Scientist: How does the starting nanobody sit on its target, a peptidyl-prolyl cis-trans isomerase from flowering plants?

The target sequence is MPSSSSRSGAGGDKVKASHILIKHQESRRKFSWKDPEGRVISNTTKEAAVSQLKSIREDIVSGKAKFQDIAATHSHCSSAKRGGDLGSFGKGQMQKPFEEATFALKVGEISDIVETESGVHIILRTA

The starting binder is ELQLVESGGGLVQAGGSLTVSCAASGRTSGIYASGWSRQAPGKERELVAVIWSDGITYYADTVKGRFTISRDNAKNTLYLQMNSLKPEDTAMYYCAARRSRIADFDYWGQGTQVTVSG

Predicted complex (target, then binder):
Amino acid sequence: MPSSSSRSGAGGDKVKASHILIKHQESRRKFSWKDPEGRVISNTTKEAAVSQLKSIREDIVSGKAKFQDIAATHSHCSSAKRGGDLGSFGKGQMQKPFEEATFALKVGEISDIVETESGVHIILRTA
Amino acid sequence: ELQLVESGGGLVQAGGSLTVSCAASGRTSGIYASGWSRQAPGKERELVAVIWSDGITYYADTVKGRFTISRDNAKNTLYLQMNSLKPEDTAMYYCAARRSRIADFDYWGQGTQVTVSG
């Protein structure tokens, strides 16, 4: 049997990823480390959050910005404090839309916009 | 479900030290990250320190070098050791935890008051 975790569909497969989360007025919790009272989040439509994140994605993909730097300054998840790094995780550990998007990425690839109950994300798979 | 209860707050002189604790009970497995936030009167809540399940830590610039976050998994207890305390550290200190990797903290305690005088 394989000595690596390359087998498709096998239990124990793990990925490593970073993300940027932008919350909006429809997020389950309308506050974060960056907006503790939720004043900005509560006045941000989902459409505005998606638009912001698309602009961020374009800056990163074009090389104008680094993913980790934007995560540290813009992400509403406390993983911003470690450059957006979520560490390694397997299936069953994340909200389903996030999990599915991450496992579909190649290493080094950045996802399209992913919606979860937490807000909108872009995901960078790092392993 | 996961419940968090802080303790150890009190009155301390400037330059002194204090440790606050956070006891976790209920469903304590699967915690991805734990941390401390604080809120001074009239100010927004500030994230002070975080410890992730892989042992990496974060500290706000306002406390770096003076505060140490740690946890005792056997006791399900999170600690914040606060040294060289300043009047500016006066606040309600809240313990927080999360199971989700992609959302911010979901579970919060009621807080413990730390008052630094002099």

Colleague: Every structure and binding outcome here is computed, with nothing measured. Numbering is sequential along each chain, without an antibody scheme.

The binder's CDR3 sets Ile102 among target His19, Leu86, Met94, Gln95, Phe98 and His121, while its Asp106 pairs with target Arg28 and Arg29. CDR2 lies against target Lys81 and Arg82, and the framework reaches target Trp33, Glu37 and Arg39.

Scientist: The first round changes binder Tyr32 to Phe and Asp54 to Arg. What happens?

Colleague: Tyr32 hydrogen-bonds to the backbone of target Leu86, and Asp54 forms a salt bridge with target Arg82. Computed binding goes down sharply, leaving no reliable pose. Facing arginines probably repel, though the missing hydroxyl may also count. The start remains the parent, the best design so far.

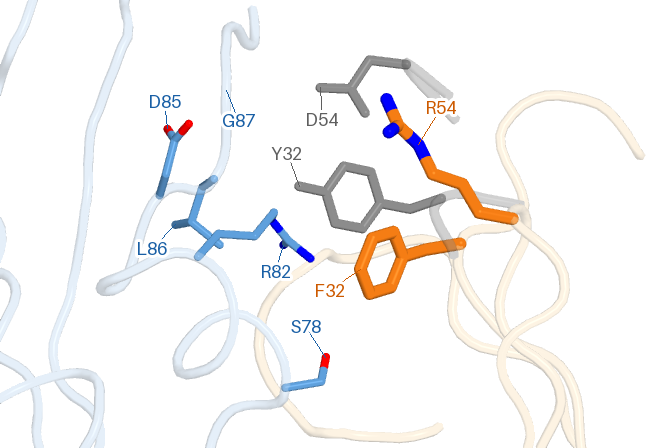
Tyr32 to Phe and Asp54 to Arg near target Arg82 and Leu86, with old side chains gray, new ones orange and target residues blue. The close-ups each come from a single predicted structure, whose polar contacts are dashed; a bond that most other predictions lack is treated as absent in the text.

Scientist: What about Arg101 to Tyr with Ile102 to Leu?

Colleague: Beside Ile102's pocket, Arg101 bonds to the target backbone at Leu86 and Ser88 and touches Phe89 and Met94. The predicted loss is large. No convincing complex forms, so the blame cannot be divided.

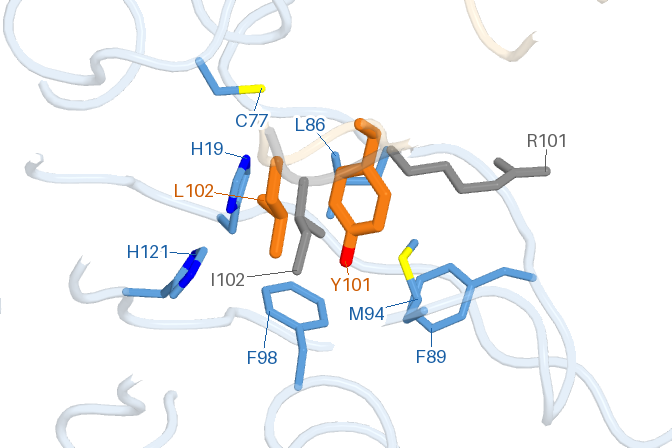
Arg101 to Tyr and Ile102 to Leu, overlaid on the parent's pose near target Phe89, Met94 and Phe98.

Scientist: And Ala103 to Asp, also in CDR3?

Colleague: Ala103 only grazes target Cys77 and Ser118. Predicted affinity increases greatly, and this becomes the parent. Asp103 makes a salt bridge with target Lys23 and a hydrogen bond to Ser118, although binder Arg101 leaves target Phe89. The carboxylate likely satisfies polar partners that a methyl group cannot.

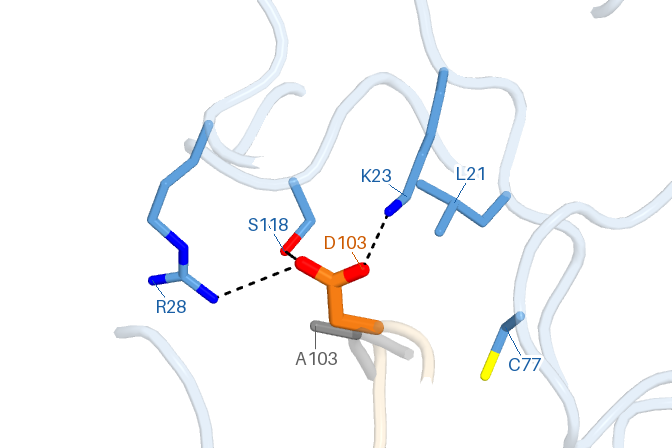
Ala103 to Asp near target Lys23, Cys77 and Ser118.

Scientist: How do Tyr32 to Phe, Arg101 to Ser, Asp103 to Gln and Phe105 to Thr fare together?

Colleague: The first two positions bond to the target backbone, Asp103 holds target Lys23, and Phe105 rests on target Ser78. The variant is predicted to bind far more weakly. Its placement is uncertain, perhaps because several polar anchors vanish together.

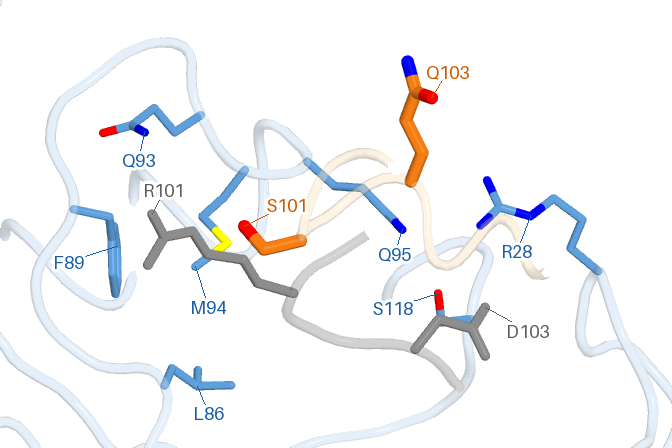
Asp103 to Gln and Arg101 to Ser, overlaid on the parent's pose near target Leu86, Met94 and Ser118.

Scientist: In CDR2, what do Trp52 to Phe and Tyr58 to Trp do?

Colleague: Trp52 lies against target Arg82, and Tyr58 against Lys81. The pair is predicted to improve binding and is carried forward. Phe52 touches target Ser79, Lys81 and Arg82, while Trp58 keeps Lys81. These rings may fit the long basic side chains better, but contacts also change elsewhere. Binder Tyr32 and Arg101 lose their bonds to target Leu86, while Arg101 and Asp104 gain bonds to the target backbone at Gln93 and Ser78, respectively.

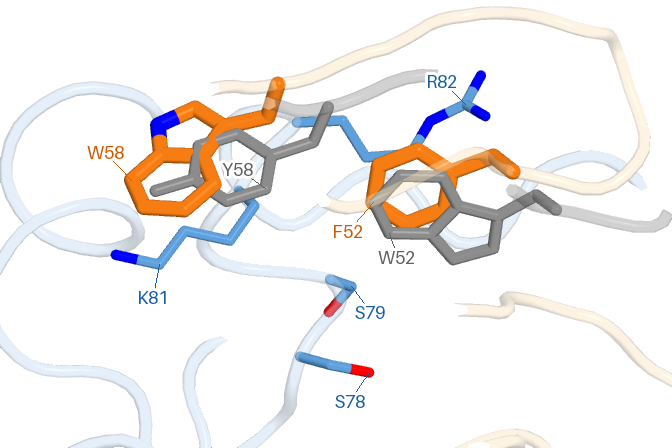
Trp52 to Phe and Tyr58 to Trp near target Ser79, Lys81 and Arg82.

Scientist: Suppose a round combines Phe52 to Trp, Trp58 to Tyr, Asp103 to Ala and Arg98 to Ser?

Colleague: That reverses the retained mutations and replaces an arginine that hydrogen-bonds to target Ser78. Computed binding goes down. Ser98 finds no lasting partner and Ala103 loses the salt bridges to target Lys23 and Arg29, which plausibly contributes.

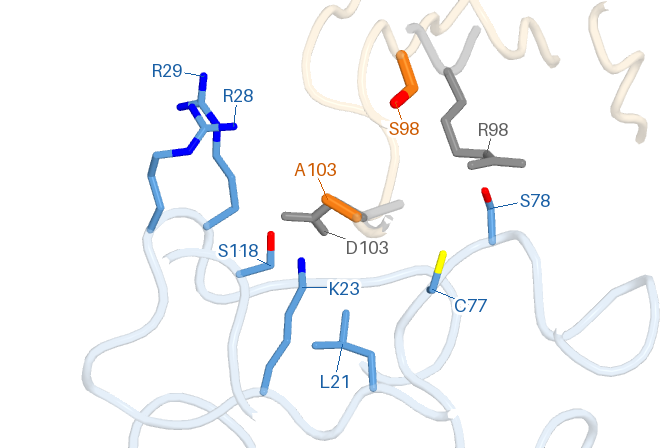
Asp103 to Ala and Arg98 to Ser near target Lys23, Arg29 and Ser78.

Scientist: What about Arg98 to Ser, Ile102 to Asp, Asp103 to Leu and Asp104 to Ser?

Colleague: These positions supply the bond to target Ser78, the pocket packing, those salt bridges, and Asp104's bonds to the target backbone at Trp33 and Ser78. Predicted affinity decreases steeply, with no dependable pose. The loop's pattern of greasy and charged groups probably no longer matches the surface.

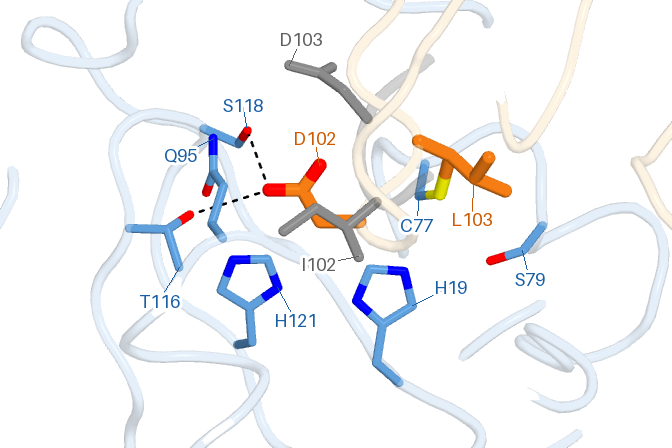
Ile102 to Asp and Asp103 to Leu near target His19, Ser118 and His121.

Scientist: And Phe52 to Glu with Arg98 to Thr?

Colleague: Phe52 covers target Ser79, Lys81 and Arg82, and Arg98 bonds to Ser78. There is a large predicted loss, and the pose is unresolved. An acid may be no substitute for ring packing even beside basic residues, though Thr98 confounds that reading.

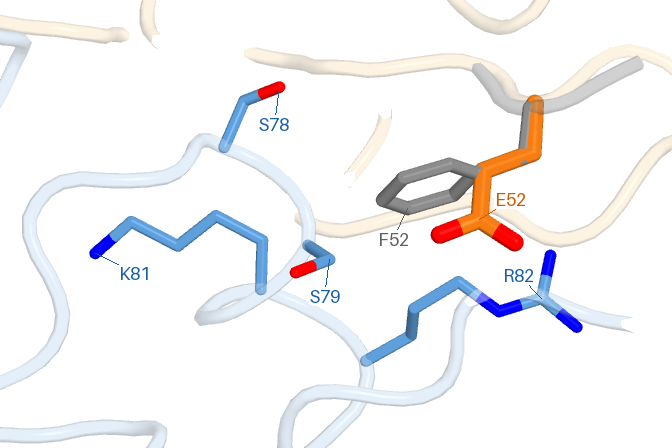
Phe52 to Glu, overlaid on the parent's pose near target Ser79, Lys81 and Arg82.

Scientist: What if the only mutations are Ile102 to Asp and Asp103 to Leu?

Colleague: Ile102 occupies the pocket, and Asp103 pairs with target Lys23 and Arg29. This is predicted to impair binding severely. The pose shifts: Leu103 now meets target His19, Met94 and Phe98, while Asp102 pairs with target Arg28. That suggests the pocket prefers a hydrophobic occupant, and that rearranging to supply one is costly.

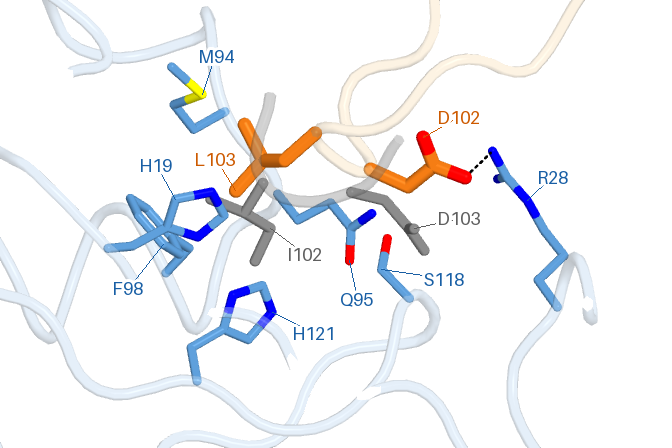
Ile102 to Asp and Asp103 to Leu near target His19, Arg28 and Phe98, with the parent overlaid on the variant's pose.

Scientist: How does Tyr32 to Trp fare in CDR1?

Colleague: In this parent, Tyr32 has no consistent contact. Predicted affinity decreases. Trp32 reaches target Arg82 and Leu86, but binder Arg98 and Arg101 lose their bonds to target Ser78 and Gln93. With these neighbours, the bigger ring may disturb more than it adds.

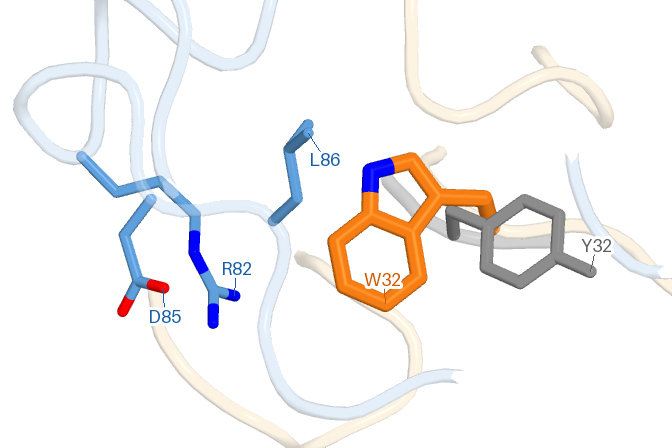
Tyr32 to Trp near target Arg82, Asp85 and Leu86.

Scientist: Take Trp58 to Asp, Arg101 to Thr, Ile102 to His and Asp104 to Leu. What follows?

Colleague: On the target, the old residues engage Lys81, Gln93, the pocket, and the Trp33 and Ser78 backbone, respectively. Computed binding goes down a long way. Without a trustworthy pose, I can only suspect the combined loss of packing and hydrogen bonds.

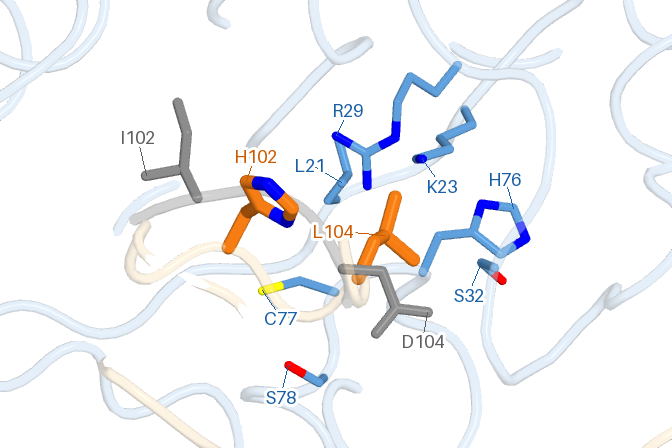
Ile102 to His and Asp104 to Leu, overlaid on the parent's pose near target Lys23, Arg29 and Ser78.

Scientist: And Ile102 to Leu alone?

Colleague: Ile102 touches target His19, Met94, Gln95, Phe98 and His121. The leucine variant is predicted to bind more weakly. It keeps those partners, but binder Asp104 loses its bond to the backbone of target Ser78. Isoleucine's branching may position the loop better, so shape seems to matter alongside hydrophobicity.

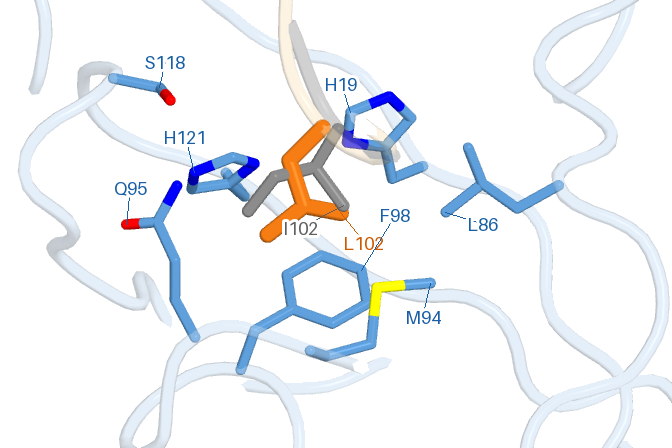
Ile102 to Leu among target His19, Met94, Phe98 and His121.

Scientist: What comes of Asp54 to Tyr with Phe105 to Tyr?

Colleague: Asp54 pairs with target Arg82, while Phe105 touches target Ser78 and bonds through its backbone to Arg29. A large predicted loss follows, with no clear binding mode. Removing the salt bridge is a plausible cause, but neither mutation is tested alone.

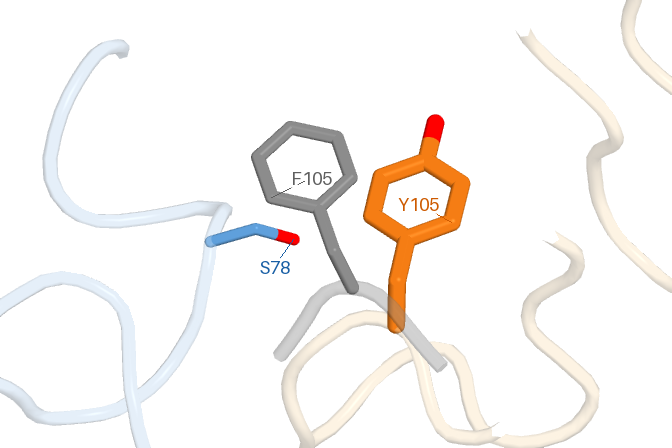
Phe105 to Tyr beside target Ser78.

Scientist: And Phe52 to Gln with Asp106 to Tyr?

Colleague: Phe52 sits against target Ser79, Lys81 and Arg82, and Asp106 against Arg29. Predicted affinity decreases greatly, and the binder cannot be placed reliably. Losing a packing ring and an acid near an arginine could both hurt.

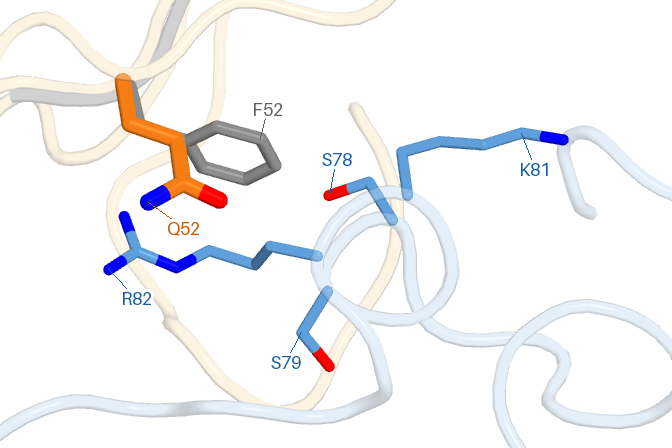
Phe52 to Gln, overlaid on the parent's pose near target Ser79, Lys81 and Arg82.

Scientist: How about Trp58 to Asn with Asp103 to Ala?

Colleague: Trp58 leans on target Lys81, and Asp103 engages Lys23, Arg29 and Ser118. The pair is predicted to impair binding heavily, leaving no credible pose. Asp103's earlier advantage over alanine suggests that its removal explains at least part of this.

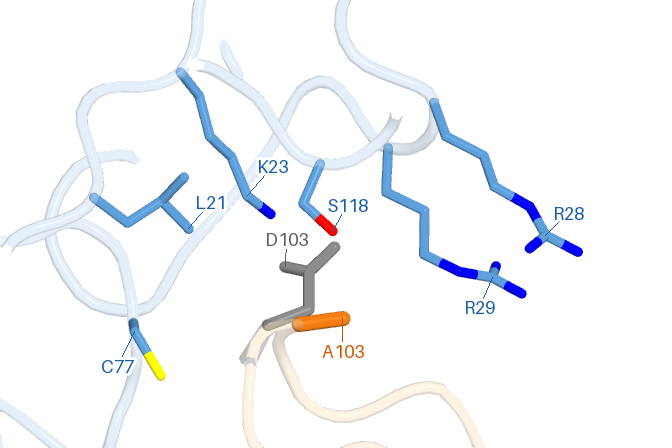
Asp103 to Ala near target Lys23, Arg29 and Ser118.

Scientist: What does Phe105 to Met do?

Colleague: Phe105 has its contact with target Ser78 and its backbone bond to Arg29. Computed binding goes down. Met105 merely brushes Ser78 and lacks that bond, so a flexible chain may support the loop less well than a ring.

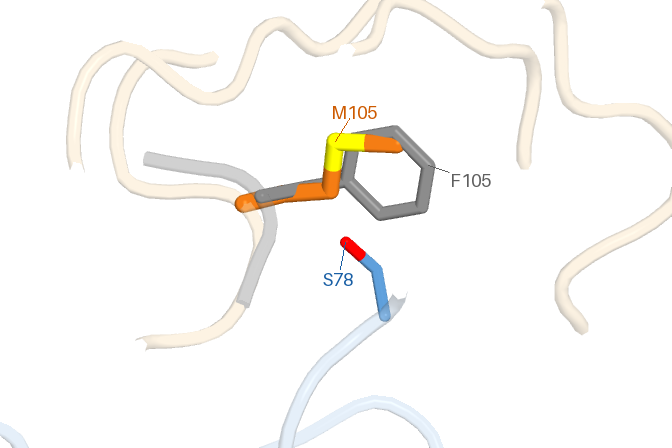
Phe105 to Met beside target Ser78.

Scientist: And a round with Tyr32 to Trp, Ile56 to Val, Ser100 to Asp and Arg101 to Pro?

Colleague: Tyr32 and Ser100 have no stable partners, Ile56 skims target Arg82, and Arg101 contacts target Gln93 and Met94. The result is a predicted gain, and all four are kept. Asp100 forms salt bridges with target Arg28 and Arg29, Trp32 and Pro101 settle against target Met94, and Val56 meets target Arg82. Charge pairing and a stiffer loop may help, but no single mutation can be credited. Trp32 alone gives a predicted loss and sits elsewhere, so its role may depend on its neighbours.

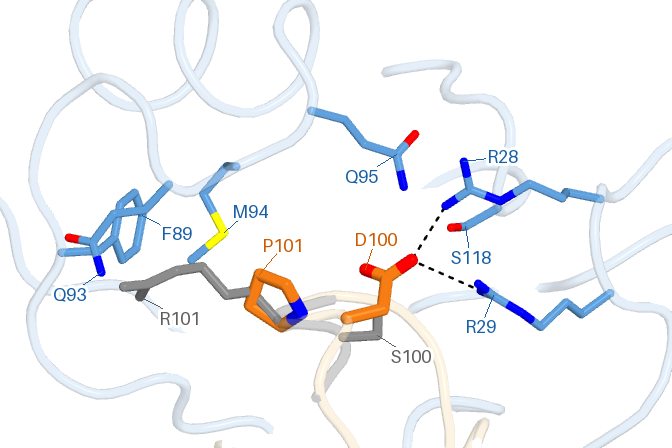
Arg101 to Pro and Ser100 to Asp near target Arg28, Arg29 and Met94.

Scientist: Which design is best overall?

Colleague: That one, which is predicted to bind far more tightly than the start. It carries Trp32, Phe52, Val56, Trp58, Asp100, Pro101 and Asp103.

Its sequence is ELQLVESGGGLVQAGGSLTVSCAASGRTSGIWASGWSRQAPGKERELVAVIFSDGVTWYADTVKGRFTISRDNAKNTLYLQMNSLKPEDTAMYYCAARRDPIDDFDYWGQGTQVTVSG

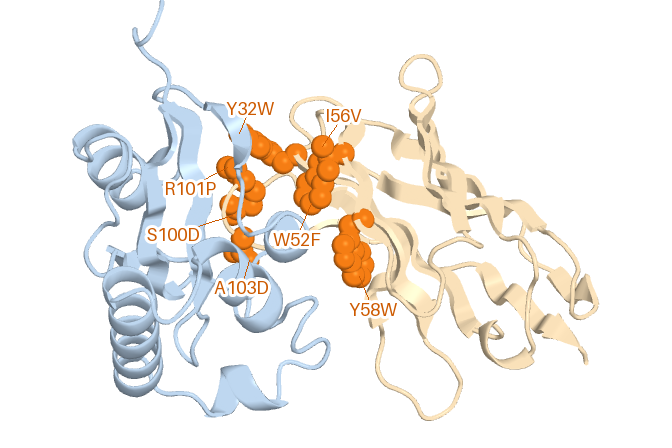
The final complex, with the target pale blue, the binder pale orange and side chains that differ from the start as orange spheres.

Scientist: So what does this target want from a binder?

Colleague: The predictions favor a CDR3 with a hydrophobic anchor flanked by acids. Binder Ile102 fills the pocket around target His19, Met94 and Phe98. Binder Asp100, Asp103 and Asp106 meet the target's basic patch of Lys23, Arg28 and Arg29, with the clearest evidence for Asp103. Binder Arg98, Asp104 and Phe105 gather around target Ser78. In CDR2, the predictions favor aromatic Phe52 and Trp58 against target Lys81, with acidic Asp54 facing target Arg82, though that evidence comes from combined mutations.

They disfavor leucine at binder position 102, methionine at 105, and exchanging the hydrophobic and acidic roles of 102 and 103. Combinations that remove Asp54, or put polar side chains in place of the rings at 52 and 58, also bring large predicted losses.